Engineer: The target is a PhoU domain-containing protein from Candidatus Thorarchaeota.

Target sequence: MSEDFADRSTILMQFGKIIGTQEQIAEYVDNRICLKCGATLDDEWVIKRHDTFKRLRNLIDKYAFSKKLPRNDLGIKAQAIISYLLNIQHTFLRVMIRLDMIQHESFNEIFMDSLTTISKKVHQMMTSLKIMATQASENFEEILDTLELIIKLERQIDEDNIIICRQISVATGGDSDFTCYMMRKIVADLEHISDYVKECAEIFAEI

Starting minibinder: MKKKNKKLSKEEKFEEYFRKNFDKEMLEFIRKNADKLSFKDFKEAVELYEKAYLSLIDGKFEEAEKAVKKFKKIFFKKK

Analyst: All structures and binding effects here are computed, not measured.

Engineer: What do the binder mutations F39A+Y49K do?

Analyst: The predicted effect is strongly negative, and the model cannot place the variant reliably. In the starting binder's second helix, Phe39 rests against target Asp177 and Tyr181, while Tyr49 hydrogen-bonds to target Arg49 and covers Ile97 and Met101. Losing both rings probably strips away useful packing, though their shares cannot be separated.

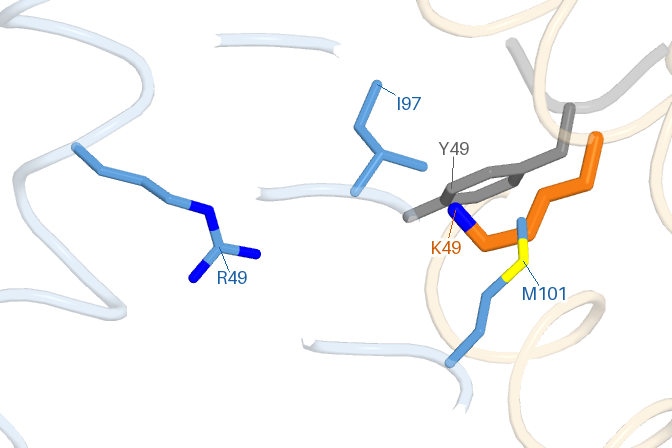
Y49K beside target Arg49, Ile97 and Met101, with the old side chain gray, the new one orange and target residues blue. Each close-up shows one of several predicted models, with close polar atoms joined by dashes; the text follows the consensus of the predictions, so the two can differ.

Engineer: What about R19K, in the first helix?

Analyst: It ranks higher and becomes the running best. Arg19 has no lasting contact, whereas Lys19 lies against target His50 and forms a salt bridge with Asp51. The charge is unchanged, so lysine's shape may simply suit that spot, even though binder Arg31 loses a backbone hydrogen bond to target Gln103.

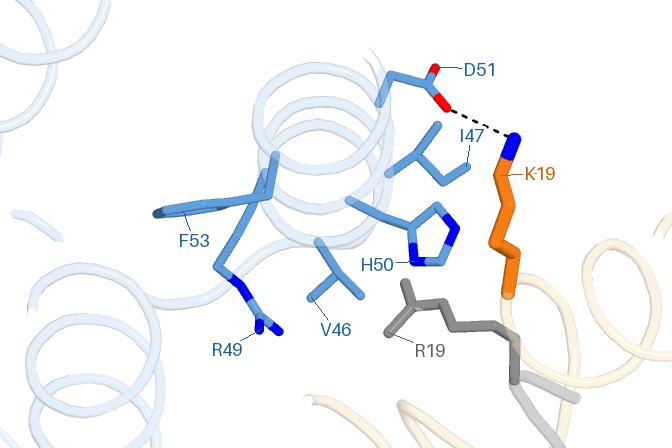
R19K with target Arg49, His50, Asp51 and their neighbors.

Engineer: With Lys19 kept, how does I30L+R31L fare?

Analyst: It is a far poorer predicted binder, with no dependable pose. Both original residues touch target Met101, and Arg31 also hydrogen-bonds to the backbone of Asp100. Leucine's side chain cannot donate that bond, a plausible cost, although the reshaping at position 30 may matter too.

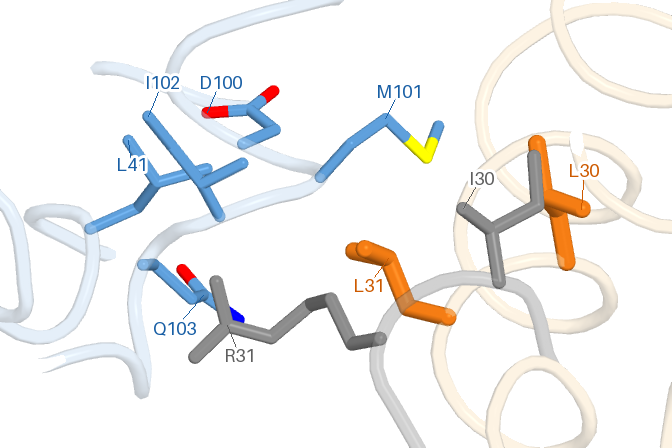
I30L+R31L near target Asp100, Met101 and Ile102.

Engineer: And E28M+E47A+L56Q?

Analyst: That variant ranks far lower, and its placement is uncertain. Binder Glu28 has no regular partner and Glu47 only grazes target Tyr181, but Leu56 sits against target His50 and hydrogen-bonds through its backbone to Lys54. Making that leucine polar is my suspect, though it is only one of three mutations.

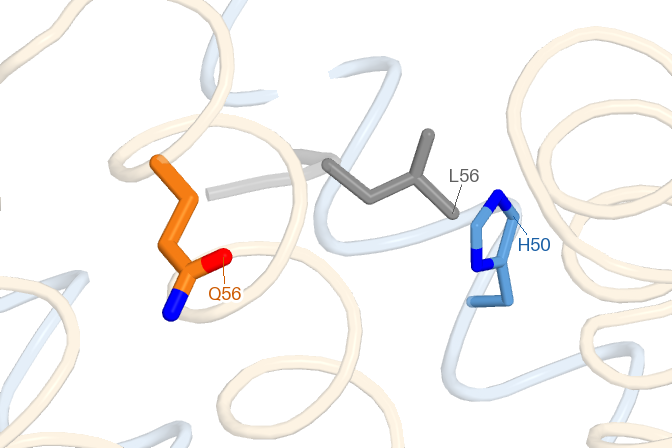
L56Q by target His50, with the variant laid onto the earlier design's pose.

Engineer: What happens with K19G+L27M+K43Y?

Analyst: It underperforms badly in silico, and no clear binding arrangement emerges. Glycine removes the side chain that pairs with target Asp51 and can destabilize a helix. The other mutations alter binder Leu27, against target Asp100 and Met101, and binder Lys43, against target Tyr181. Any of them could contribute.

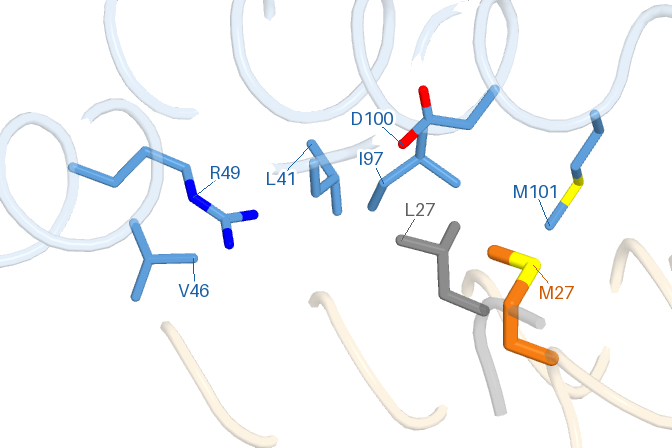
L27M among target Val46, Asp100, Met101 and nearby residues.

Engineer: How does D23E+A34I compare?

Analyst: The predicted effect is negative. The longer Glu23 keeps the salt bridge to target Arg49 but comes close to Asp100, where like charges may repel. Binder Ile34 adds target His104 to alanine's contact with Phe178. Other contacts shuffle: binder Met26 and Phe39 gain packing, while Arg31 comes off target Met101 and Phe42 off Tyr181.

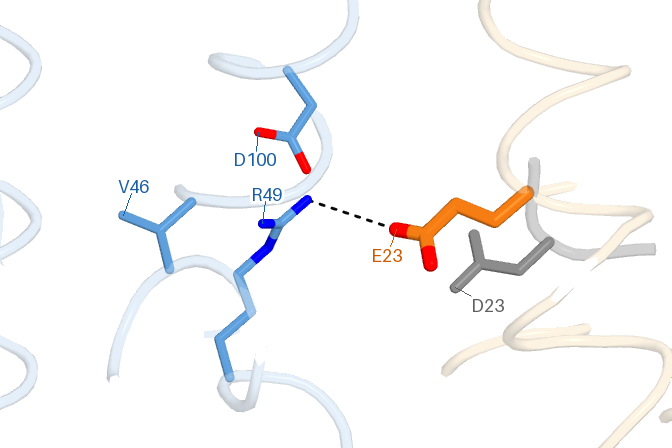
D23E with target Val46, Arg49 and Asp100.

Engineer: Suppose two tyrosines become tryptophans, Y49W+Y53W?

Analyst: The variant is less likely to bind, by the model. Trp49 keeps the packing on target Ile97 and Met101. Trp53 keeps target Arg49, His50 and Leu93 and adds Ile97, but loses tyrosine's hydrogen bond to the His50 backbone. Extra ring surface may not make up for the missing hydroxyl.

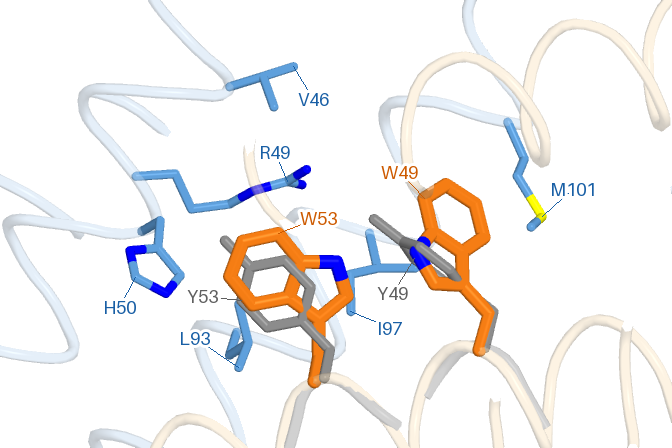
Y49W+Y53W against target Arg49, His50, Leu93, Ile97 and Met101.

Engineer: What does K19L+E50A give?

Analyst: A much poorer predicted binder. Leu19 still touches target His50 but cannot pair with Asp51. Ala50 loses both of glutamate's contacts, the packing on target Ile97 and the salt bridge to Arg98. Binder Asp58 also leaves target Arg57. Removing two charge pairs at once is the likely explanation.

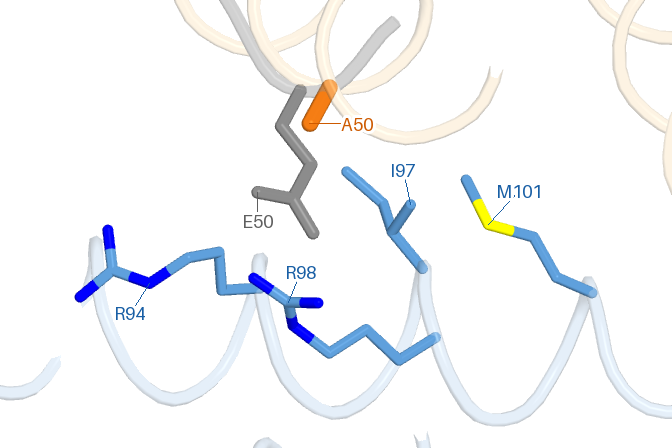
E50A near target Arg94, Ile97, Arg98 and Met101.

Engineer: And I57Y+E65Q?

Analyst: It outperforms the running best in silico, so both mutations carry forward. Ile57 touches target His50, Phe53 and Leu93; Tyr57 keeps the last two and trades His50 for Arg57 and His90. A broad ring plausibly suits this mix of aromatic, aliphatic and charged groups. Binder Arg31 also gains a hydrogen bond to the target's Ile102 backbone. Position 65, in the third helix, stays clear of the target, but an indirect contribution remains possible.

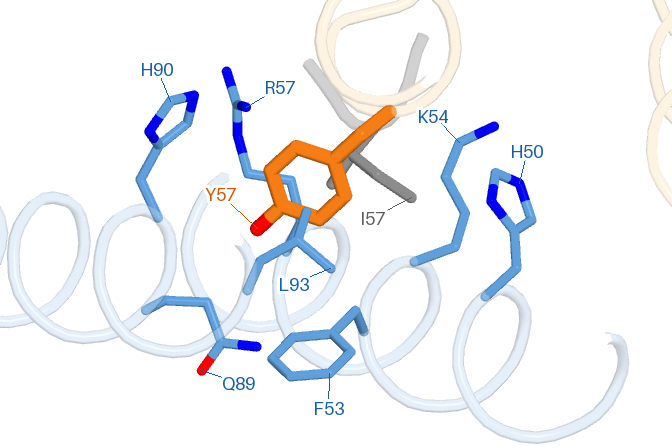
I57Y with target Phe53, Arg57, His90, Leu93 and their neighbors.

Engineer: What does A34I do by itself?

Analyst: It ranks far lower, without a trustworthy pose. Binder Ala34 only brushes target Phe178 here, so little direct contact is at stake. A bulkier, beta-branched side chain may disturb the first helix or how it settles on the target.

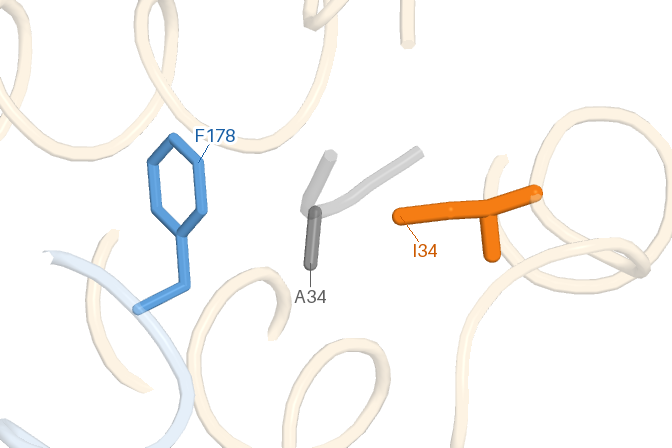
A34I beside target Phe178, with the variant laid onto the earlier design's pose.

Engineer: And L56N alone?

Analyst: The predicted effect is sharply negative. Leu56 leans on target His50, and the shorter, polar asparagine does not hold that contact. Binder Glu15 also loses its hydrogen bond to that histidine, Tyr53 its packing on target Arg49, and Arg31 its bond to target Ile102. I infer that leucine's nonpolar bulk helps seat the surrounding interface.

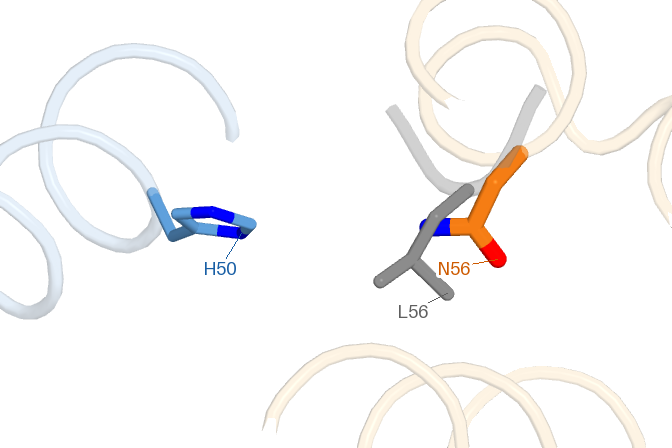
L56N next to target His50.

Engineer: How about E15Y+V46F+L56I?

Analyst: By the model, it is much less likely to bind. Binder Glu15 hydrogen-bonds to target His50 and pairs with Lys54; Tyr15 gives up both for a bond to the target's Val46 backbone. Binder Phe46 extends valine's contacts with target Met101 and Met182 to Arg98 and Tyr181. Ile56 loses His50, hinting that leucine's shape matters as well as its hydrophobicity. The added aromatic contacts do not appear to offset the losses.

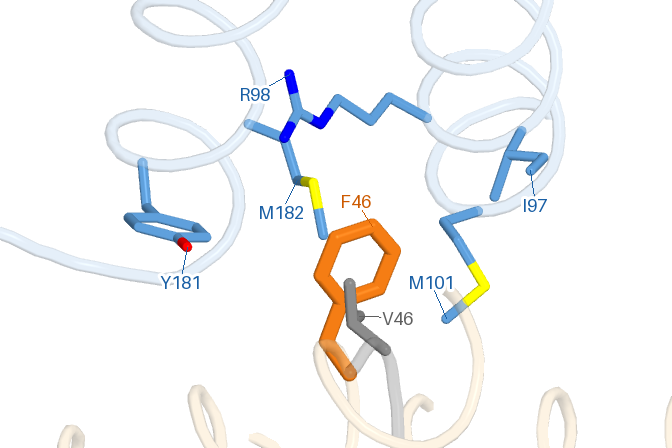
V46F among target Arg98, Met101, Tyr181 and Met182.

Engineer: What comes of K2S+A34I?

Analyst: It underperforms by a wide margin in silico. Position 2, in a binder loop, stays off the target either way. Ile34 presses more fully on target Phe178 than alanine does, yet binder Arg31 loses its contact with target Leu41 and its bond to Ile102. Bulk at position 34 may unsettle that nearby arginine.

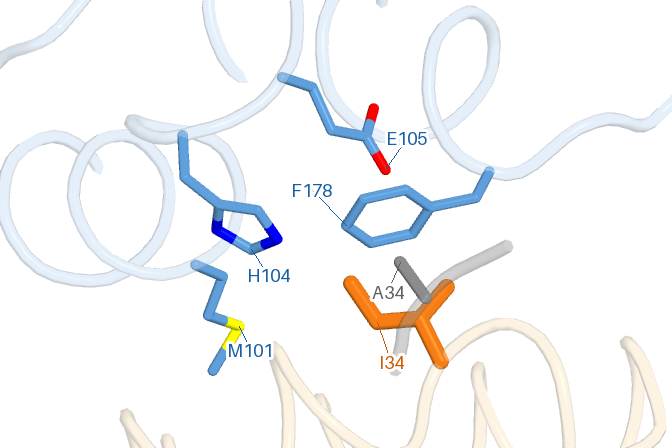
A34I with target Met101, His104, Glu105 and Phe178.

Engineer: And R31S+A34D+E50Y?

Analyst: It ranks much lower, and the model settles on no convincing complex. Arg31, despite lying near the like-charged target Arg32, bonds to the backbones of Ala39, Asp100 and Ile102, a span serine is too short to cover. Asp34 would put a charge beside target Phe178, and Tyr50 cannot replace glutamate's salt bridge to target Arg98. Each is a plausible cost.

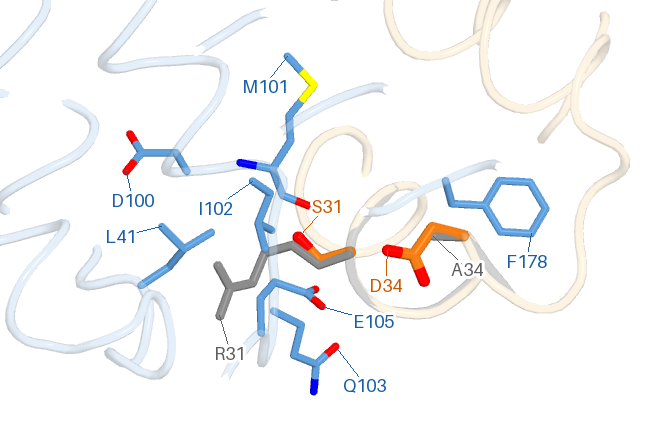
R31S+A34D near target Asp100, Ile102 and Phe178, with the variant laid onto the earlier design's pose.

Engineer: What is the result of L54M+G59D+I74K?

Analyst: It is a better predicted binder and takes over as the running best. Met54 keeps leucine's contacts with target His90, Leu93, Arg94 and Ile97. In the loop after the second helix, Gly59 has no steady partner, while Asp59 forms salt bridges with target Lys54 and Arg57 as binder Asp58 loses its own to Arg57. Position 74 remains off the interface. An acid between two positive groups is an appealing explanation, but no variant isolates it.

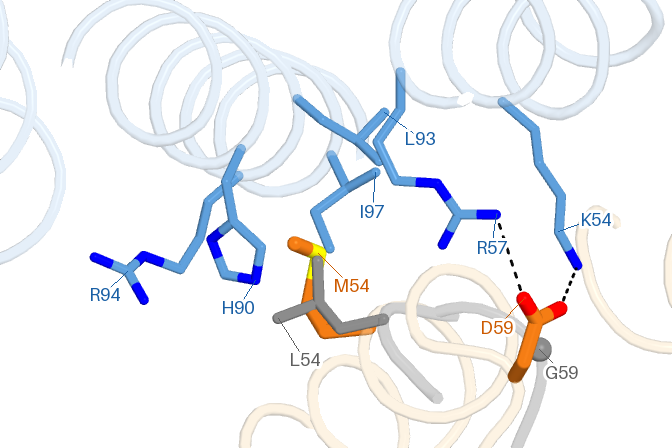
L54M+G59D with target Lys54, Arg57, His90, Leu93, Arg94 and Ile97.

Engineer: From there, what about F39Y+E50Q+Y57L?

Analyst: The predicted effect is heavily negative, leaving the pose unresolved. Binder Phe39 nestles against target Asp175 through Phe178 and Tyr181, where an added hydroxyl may not fit. Neutral Gln50 cannot keep glutamate's salt bridges to target Arg98 and Lys185. Leu57 removes the ring spanning target Phe53, Lys54, Arg57, His90 and Leu93. The blame cannot be divided among them.

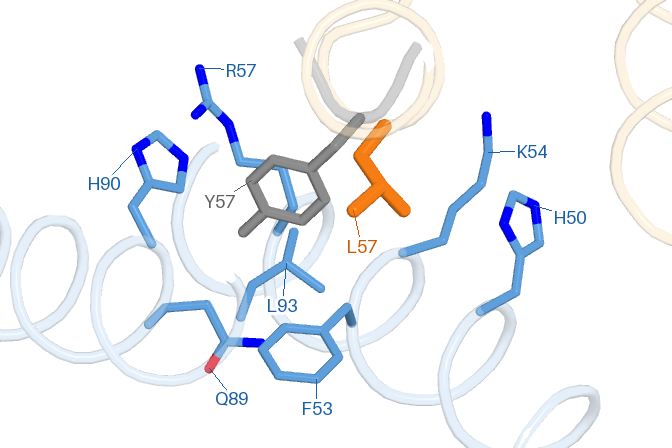
Y57L amid target Phe53, Lys54, Arg57, His90 and Leu93.

Engineer: And E15Q+K24E+A34L?

Analyst: That variant is far less likely to bind, by the model. Gln15 only skims target Ile47, His50 and Asp51, losing glutamate's hydrogen bond to His50 and salt bridge to Lys54. Reversing the charge at binder position 24 ends its pairing with target Asp43. Leu34 touches target Phe178 as alanine does, while binder Arg31 slips off target Leu41. The broken charge pairs and extra bulk could all contribute.

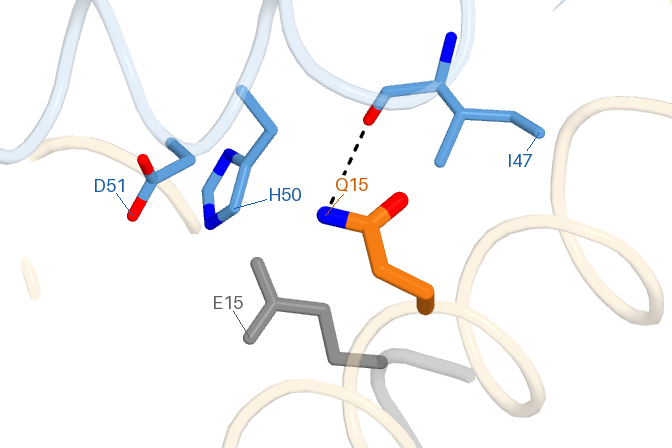
E15Q near target Ile47, His50 and Asp51, with the old binder laid onto the new pose.

Engineer: Which design comes out best overall?

Analyst: The one carrying R19K+L54M+I57Y+G59D+E65Q+I74K. It ranks far higher than the start, and its interface is predicted with confidence.

Final sequence: MKKKNKKLSKEEKFEEYFKKNFDKEMLEFIRKNADKLSFKDFKEAVELYEKAYMSLYDDKFEEAQKAVKKFKKKFFKKK

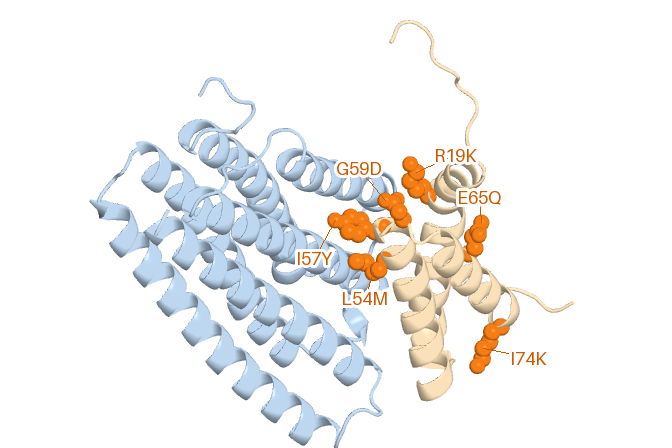
The final complex, with the target pale blue, the binder pale orange and side chains that differ from the start as orange spheres.

Engineer: What does this target want from a binder?

Analyst: The predictions favor a nonpolar and aromatic center flanked by matched charges. Binder Leu27, Ile30, Val46 and Tyr49 gather around target Met101, while Phe39 and Phe42 cover the Phe178 region. Tyr53, Met54 and Tyr57 surround target Leu93, and Leu56 rests on His50.

For charge, they favor binder acids at 15 and 59 facing target Lys54, with 59 also reaching Arg57, at 23 facing Arg49, and at 50 facing Arg98 and Lys185. Lysines at binder positions 19 and 24 meet target Asp51 and Asp43, and binder Arg31 bonds to the target's backbone.

The clearest evidence comes from single mutations: lysine over arginine at 19, alanine over isoleucine at 34, and leucine over asparagine at 56. The rest depends on modelled contacts and combined mutations. Together, the predictions argue against enlarging position 34, replacing Leu56 or Arg31, breaking charge pairs, or trading hydrogen bonds for larger rings.